The target is a (2Fe-2S) ferredoxin from Terriglobus, possibly a single domain of it.

Target sequence: MAVPERQILVCINERDPSASRPSCRNEGSKKLKDELKDLVKDAGLKGRVRVLETSCMDQCEHAAVCVVYPDNVWYSFVKAKDAEEIVQEHLLNNRPVEHLLHDNPANLAHAERRAEKRN

Starting nanobody, numbered sequentially like the target: QVQLVESGGGLVQAGGSLRLSCAASGFTLSNNRSRWYRQAPGKEREWVAAIFWLGNSTYYADSVKGRFTISRDNAKNTVYLQMNSLKPEDTAVYYCNVKKRISEDDFEDYWGQGTQVTVSA

The two are predicted to dock like this:
Amino acid sequence: MAVPERQILVCINERDPSASRPSCRNEGSKKLKDELKDLVKDAGLKGRVRVLETSCMDQCEHAAVCVVYPDNVWYSFVKAKDAEEIVQEHLLNNRPVEHLLHDNPANLAHAERRAEKRN
Amino acid sequence: QVQLVESGGGLVQAGGSLRLSCAASGFTLSNNRSRWYRQAPGKEREWVAAIFWLGNSTYYADSVKGRFTISRDNAKNTVYLQMNSLKPEDTAVYYCNVKKRISEDDFEDYWGQGTQVTVSA
């Protein structure tokens, strides 16, 4: 059995709902992971792409976060509704989804606002 | 109430063609992912084809590529599976499935009742 060509790692860390710092599971990441796994099957990518769960990857202000390896492409503020675009554009066609990128200026600004609301 | 009703199954000789239909009621298909599955006796249900809502992209299992075509007619609120060059191993109950988006993070799966396809040698 060959190793997958790509892996998408989805943070599923959960914090207490009263915690000031966000967590990916509280932002819907388990549902995102489930949708990604379903889509990988629906795209005929089973065995080529693996969907994996992780503990916290220390990007909580960007929650929910996932990352594609070996590409090292990080996505921010991801919801299950975004999964189809990630699979279609990135995993099948090698086109990173620009509006979801961690380093997209709008997402950086959003994460900064979340960090400010914490205090 | 959401309902999916398949039709178009039947008995066909190897090399023949059939078109399956899946008519949706209670919601529109246009913003939802649609899929076809099949289940042969004594086997697990297997994925056959999908049509994504984004860009209407279509995807197929290796066993049916080049022979089957999934399509969607939004005006008729119906998903189709055109099956050409049928083989005895295509014999199965074919199920329509729609993964309906409820919210940004929630989806519901809806299944049809299934339609029998039998391909004789």

All structures and binding outcomes here are computational predictions, and none has been measured.

## Step 1: F52L

Computationally, the binder carrying F52L binds far worse than the starting design, the first baseline. In CDR2, Phe52 rests against the target's Leu39, Asp42, Ala43 and Glu84. With leucine, no reliable complex emerges, suggesting that a smaller hydrophobic group cannot replace the ring.

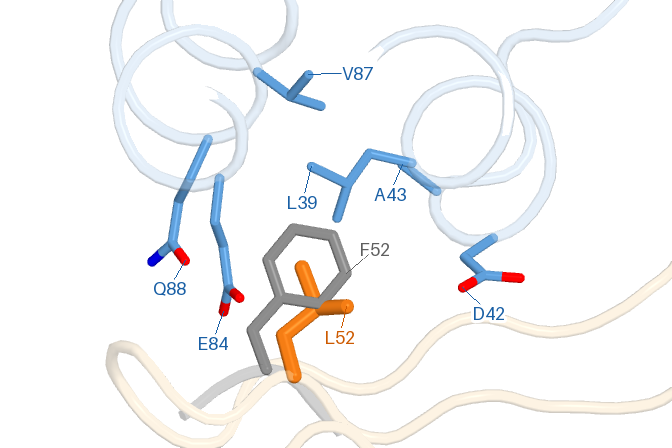
F52L beside target Leu39, Asp42, Ala43 and Glu84, with the old side chain gray, the new one orange and target residues blue. Dashes in these pictures mark polar contacts in a single prediction; the text goes by what most predictions agree on, which may be fewer bonds.

## Step 2: F52N

From what the model says, F52N likely diminishes binding severely. Again the binder's placement is uncertain. Small, polar asparagine presumably cannot cover target Leu39 and Ala43 as phenylalanine does, so Phe52 stays.

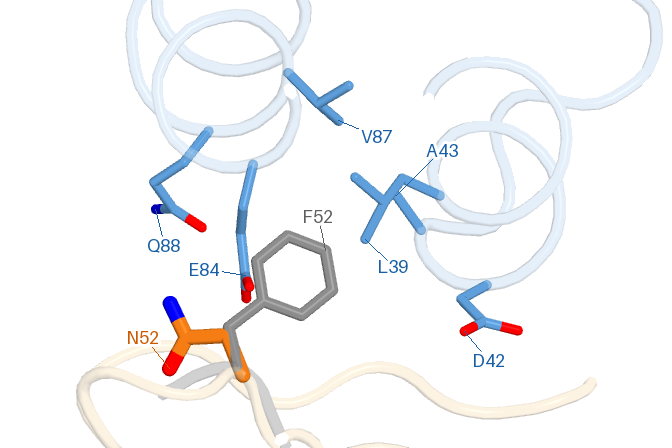
F52N with target Leu39, Asp42, Ala43 and Glu84.

## Step 3: R33K

The R33K substitution is predicted to reduce affinity sharply. Arg33, in CDR1, forms salt bridges with the target's Glu35, Asp38, Asp42 and Glu84. Lysine keeps the charge but yields no trustworthy pose. Arginine's broad guanidinium group may be needed to span this acidic cluster, and the change is dropped.

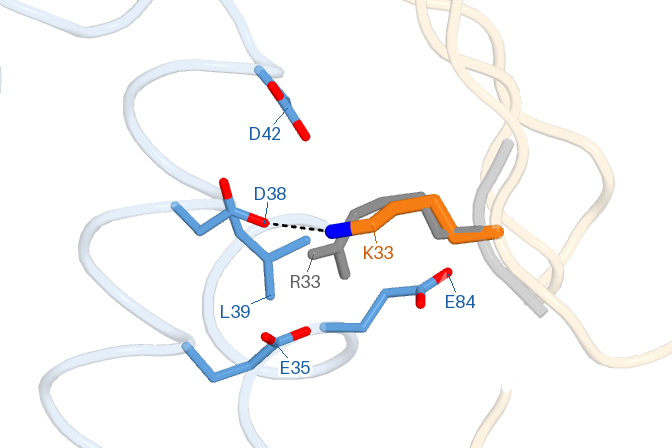
R33K among target Glu35, Asp38, Asp42 and Glu84.

## Step 4: G55R

With G55R, the binder is expected to hold the target more firmly. Gly55 in CDR2 makes no lasting contact, whereas arginine lies against target Gln88 and forms a salt bridge with Glu89. These gains apparently outweigh any repulsion from the target's nearby Arg95. G55R enters the baseline.

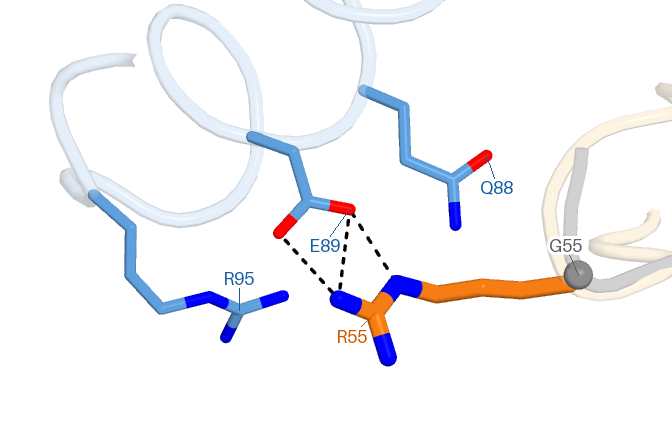
G55R near target Gln88, Glu89 and Arg95.

## Step 5: L54Y and F107A

The L54Y/F107A variant is predicted to bind about as well as the baseline. In CDR2, Tyr54 keeps leucine's backbone hydrogen bond to target Glu84 and its packing along that helix, and adds a hydrogen bond to Glu89. In CDR3, Ala107 gives up phenylalanine's contacts with target Glu35 and Ala80.

Other contacts shift too, including a new salt bridge from binder Arg101 to Glu35. Gains and losses may cancel, or both changes may matter little. Neither is kept.

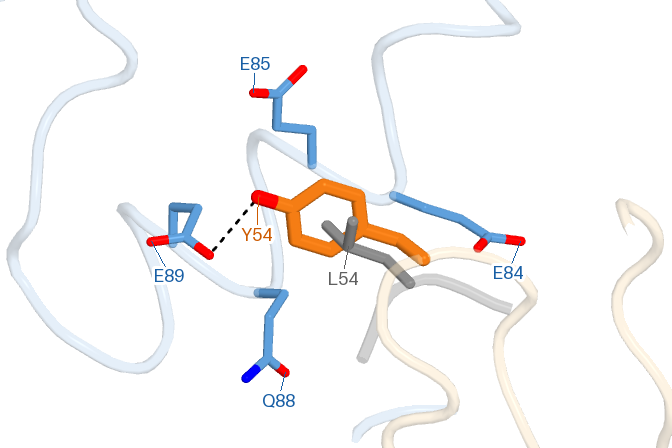
L54Y along target Glu84, Glu85, Gln88 and Glu89.

## Step 6: Y59H

Computationally, the binder carrying Y59H compares favorably with the baseline. At this CDR2 position, histidine touches target Ala43 and Leu92 just as tyrosine does. The smaller ring may fit better, but the contacts do not explain the gain. His59 joins Arg55 in the baseline.

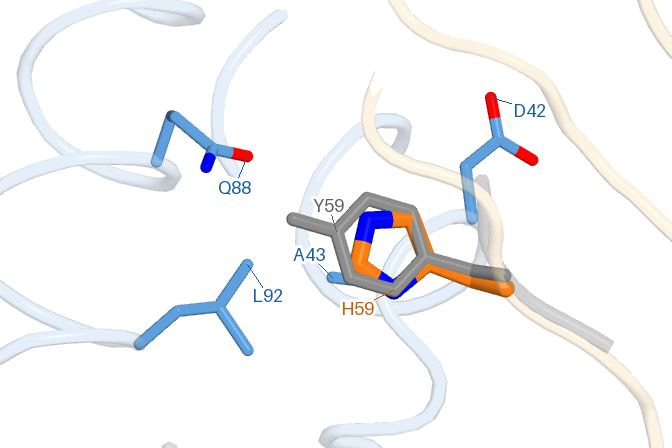
Y59H beside target Ala43 and Leu92.

## Step 7: R33K

From what the model says, R33K likely weakens binding on this newer baseline, though less drastically than in step 3. This time the complex can be inspected. Lys33 retains the salt bridges to target Asp38 and Asp42 but loses those to Glu35 and Glu84. Charge alone seems insufficient without arginine's reach, so Arg33 stays.

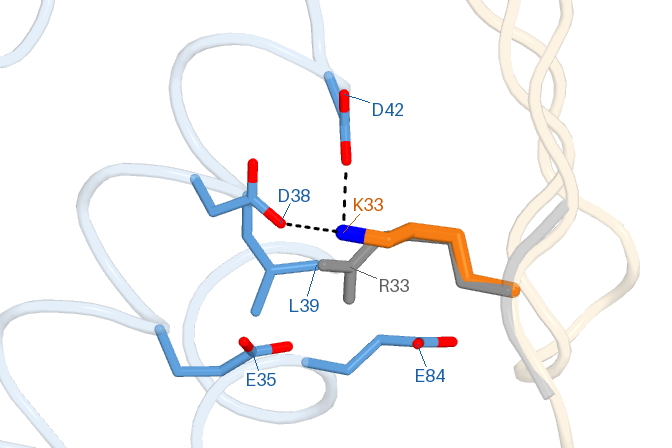
R33K with target Glu35, Asp38, Leu39, Asp42 and Glu84.

## Step 8: D105Y

The D105Y substitution is predicted to be roughly neutral for affinity. Asp105 in CDR3 makes a salt bridge with target Lys79 and a hydrogen bond to the Ala80 backbone. Tyrosine trades these for packing against Gly28 and Lys79. The polar contacts appear replaceable, but the baseline keeps aspartate.

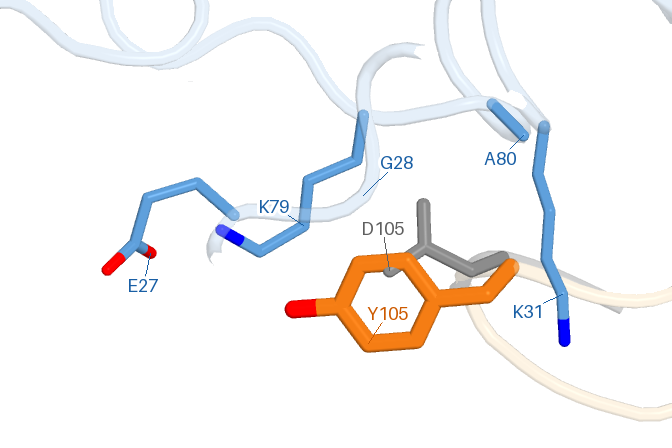
D105Y near target Gly28, Lys79 and Ala80.

## Step 9: E104D

With E104D, the modelled binder holds the target about as firmly. Like glutamate, the shorter aspartate sits against target Lys79 and Lys81, and its backbone bonds to the backbone of Ala80 and Lys81. Main-chain pairing can explain why side-chain length matters little at this CDR3 position. Glu104 remains.

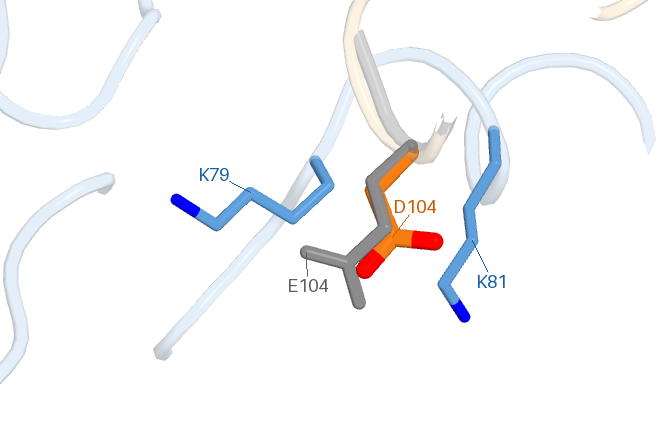
E104D beside target Lys79 and Lys81.

## Step 10: R35H

The R35H variant is predicted to bind far worse. Arg35 in CDR1 forms salt bridges with target Asp38 and Asp42. Histidine, shorter and mostly uncharged, manages a hydrogen bond and packing with Asp42 alone. The binder's Arg33 also loses its bridge to Asp38, suggesting that Arg35 supports its neighbor. The change is discarded.

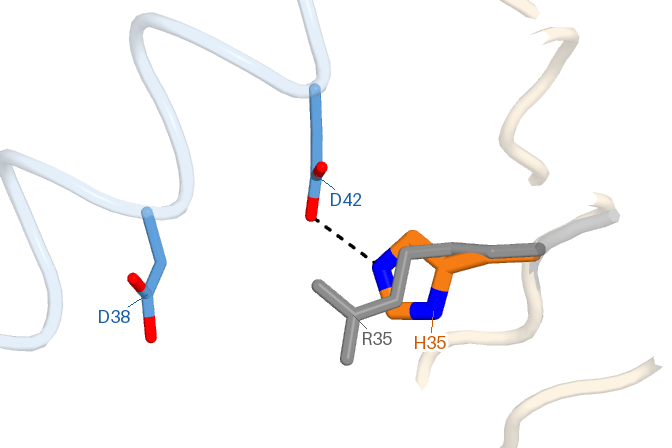
R35H with target Asp38 and Asp42.

## Step 11: W53P and R55G

Computationally, the binder carrying W53P and R55G compares unfavorably with the baseline. In CDR2, Pro53 still touches target Glu84 but loses tryptophan's hydrogen bonds to it, as proline has no backbone NH to donate. Gly55 gives up the salt bridge to target Glu89, and binder Arg33 loses its bridge to Glu84.

Reversing step 4 probably accounts for some of the decline, so proline's share is unknown. Neither change is kept.

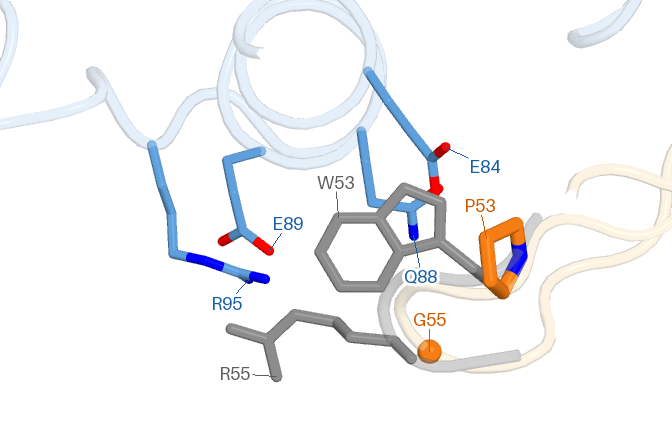
W53P and R55G with target Glu84, Gln88, Glu89 and Arg95.

## Step 12: F52I and R55K

From what the model says, F52I with R55K likely diminishes binding greatly. Ile52 still touches target Ala43 and Glu84 but loses the ring's contacts with Leu39, Asp42 and Gln88. Binder Arg33 again separates from Glu84. Lys55 preserves the salt bridge to target Glu89, so together with steps 1 and 2 this points to position 52, although the changes are not tested apart. Both are dropped.

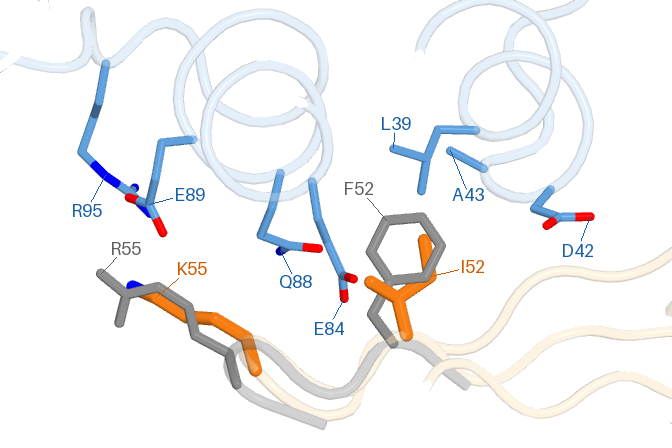
F52I and R55K with target Leu39, Asp42, Ala43, Glu84 and Glu89.

## Step 13: R35V and S57T

The R35V and S57T substitutions together are predicted to reduce affinity. Val35 touches target Asp42 but cannot form salt bridges, and binder Arg33 loses Asp38 as in step 10. In CDR2, Thr57 rests against target Gln88 without serine's hydrogen bond. New contacts from framework Tyr37 to target Lys41 and Asp42 evidently fall short of compensating. Either change could contribute, and neither is retained.

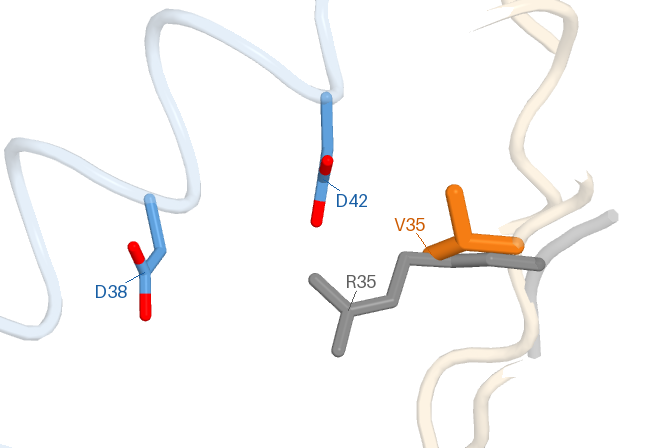
R35V beside target Asp38 and Asp42.

## Step 14: R35L and D105E

With R35L and D105E, the binder is expected to hold the target less firmly. Leu35 keeps only packing against target Asp42, and Arg33 once more loses its bridge to Asp38. Glu105 keeps the salt bridge to target Lys79 but not the hydrogen bond to Ala80. Since position 105 tolerates even tyrosine, losing Arg35 is the likelier cause. The contacts do not show why leucine and valine variants suffer less than the histidine one. The baseline stands.

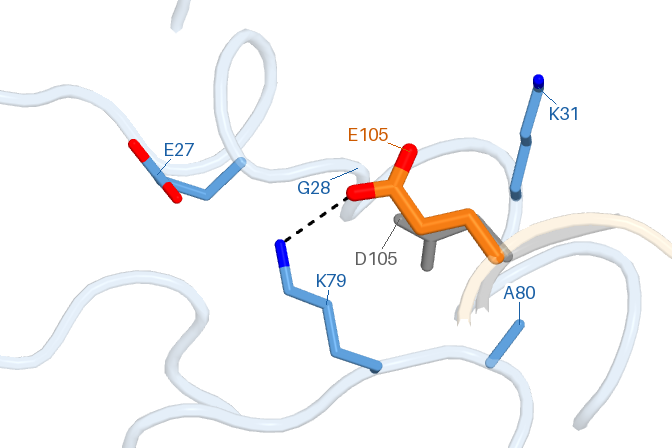
D105E near target Lys79 and Ala80.

## Step 15: F52V and L54Y

The F52V/L54Y variant is predicted to bind much worse. No dependable pose emerges to compare with the baseline, where both positions touch the target helix around Glu84 and Gln88. Tyr54 is tolerated alongside F107A in step 5, while every variant lacking Phe52 fares badly, so the small valine is the main suspect. Both changes are dropped.

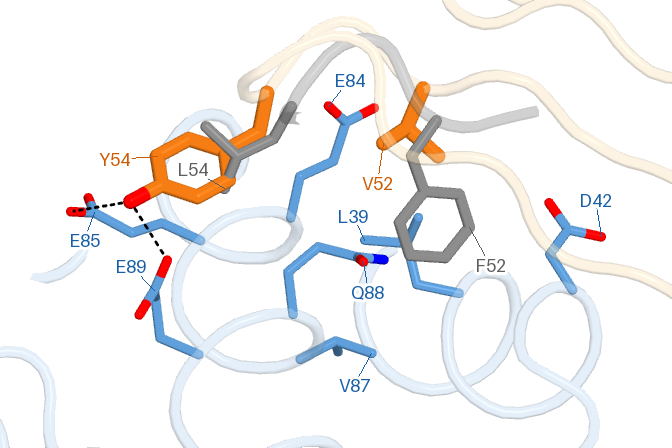
F52V and L54Y with target Leu39, Asp42, Glu84 and Gln88.

## Step 16: R33L

Computationally, the binder carrying R33L binds worse than the baseline. Leucine only grazes target Leu39 and Asp42, and all of arginine's salt bridges disappear. As with lysine, incomplete pairing with the acidic cluster is the likely cost. Arg33 stays.

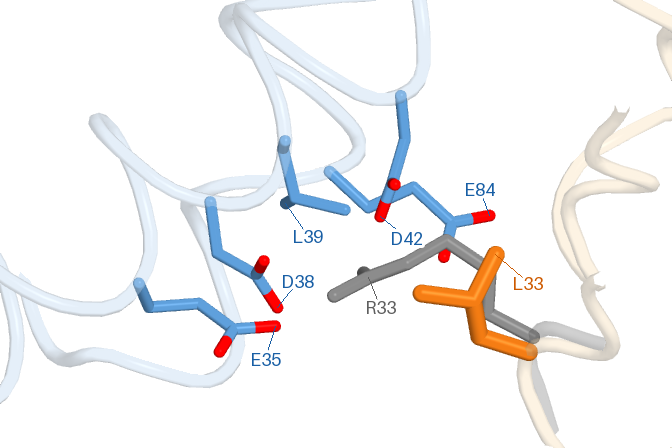
R33L among target Glu35, Asp38, Leu39, Asp42 and Glu84.

## Step 17: R35D

From what the model says, R35D likely diminishes binding drastically. The complex is too uncertain to read contacts from. Aspartate would put a negative charge where arginine pairs with target Asp38 and Asp42, presumably turning attraction into repulsion. Arg35 stays.

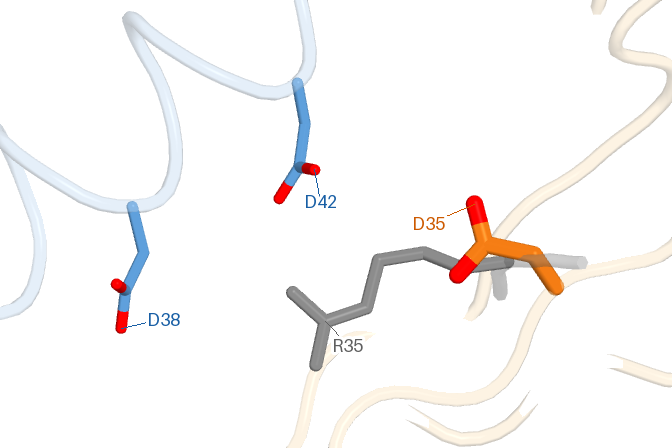
R35D with target Asp38 and Asp42.

## Step 18: W53R and K99R

The W53R and K99R substitutions together are predicted to enhance affinity. Arg53 keeps the backbone hydrogen bond to target Glu84 but loses tryptophan's other contacts there. In CDR3, Arg99 keeps lysine's salt bridges to target Glu35 and Asp38 and adds packing against Glu35. Binder Phe107 gains contact with target Lys81, while Asp105 loses its bonds to Lys79 and Ala80.

A closer fit at Glu35 or extra positive charge near these acidic helices could explain the gain, but neither change can be credited alone. Both enter the baseline.

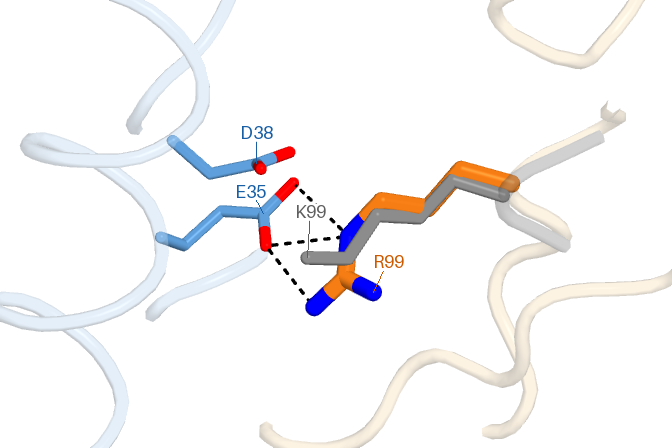
K99R beside target Glu35 and Asp38.

## Step 19: S103N

With S103N, the modelled binder holds the target about as firmly. Ser103 in CDR3 only brushes target Lys81, and asparagine makes no lasting contact, so little seems to be at stake here. Serine remains.

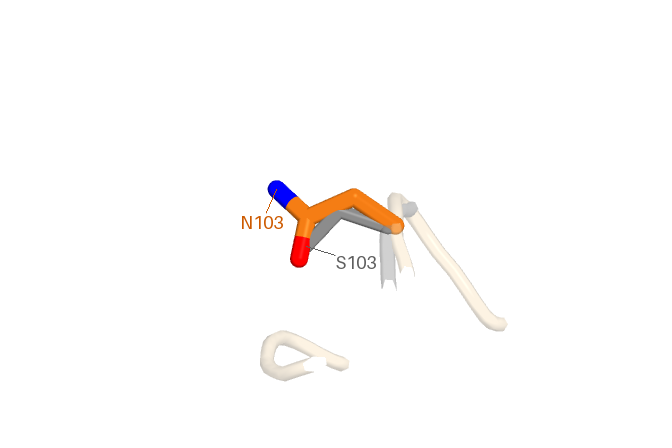
S103N, with no target residue close enough to be drawn.

## What this target wants

The best design carries W53R, G55R, Y59H and K99R. It is predicted to bind far better than the starting nanobody, with a confidently modelled interface.

Final sequence: QVQLVESGGGLVQAGGSLRLSCAASGFTLSNNRSRWYRQAPGKEREWVAAIFRLRNSTHYADSVKGRFTISRDNAKNTVYLQMNSLKPEDTAVYYCNVRKRISEDDFEDYWGQGTQVTVSA

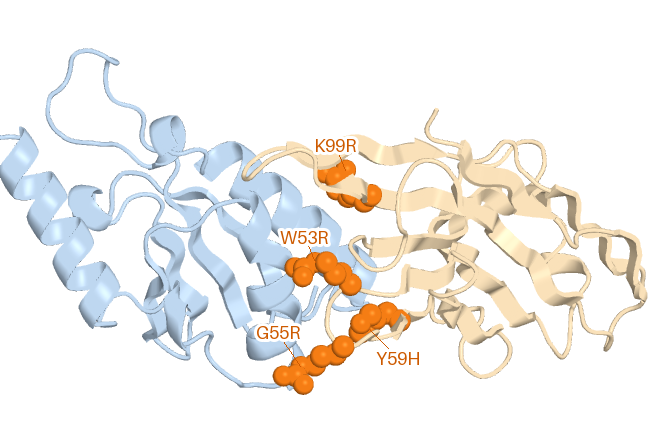
The whole final complex, with the target pale blue, the binder pale orange and side chains that differ from the start as orange spheres.

The predictions favor arginines facing the target's acidic helices. Binder Arg33 spans Glu35, Asp38, Asp42 and Glu84, Arg35 pairs with Asp38 and Asp42, and Arg99 pairs with Glu35 and Asp38. Beside them, the predictions favor phenylalanine at binder position 52, its ring covering target Leu39, Ala43 and Val87. Positions 33, 35 and 52 appear to carry the interface, since every variant replacing one of them fares worse.

Around this core, the models favor Arg55 reaching target Glu89 and His59 against target Ala43 and Leu92. They also retain the backbone hydrogen bonds from binder positions 53 and 54 to Glu84, while the side chains there seem more adaptable. Arg53 and Arg99 are supported only as a pair. CDR3 positions 103 to 105 tolerate the single changes tried, without a predicted gain.

The predictions argue against smaller aliphatic or polar residues at 52, against lysine or leucine at 33, and against neutral or acidic residues at 35. Proline at 53 also warrants caution because it removes a backbone hydrogen bond, though it is never tested alone.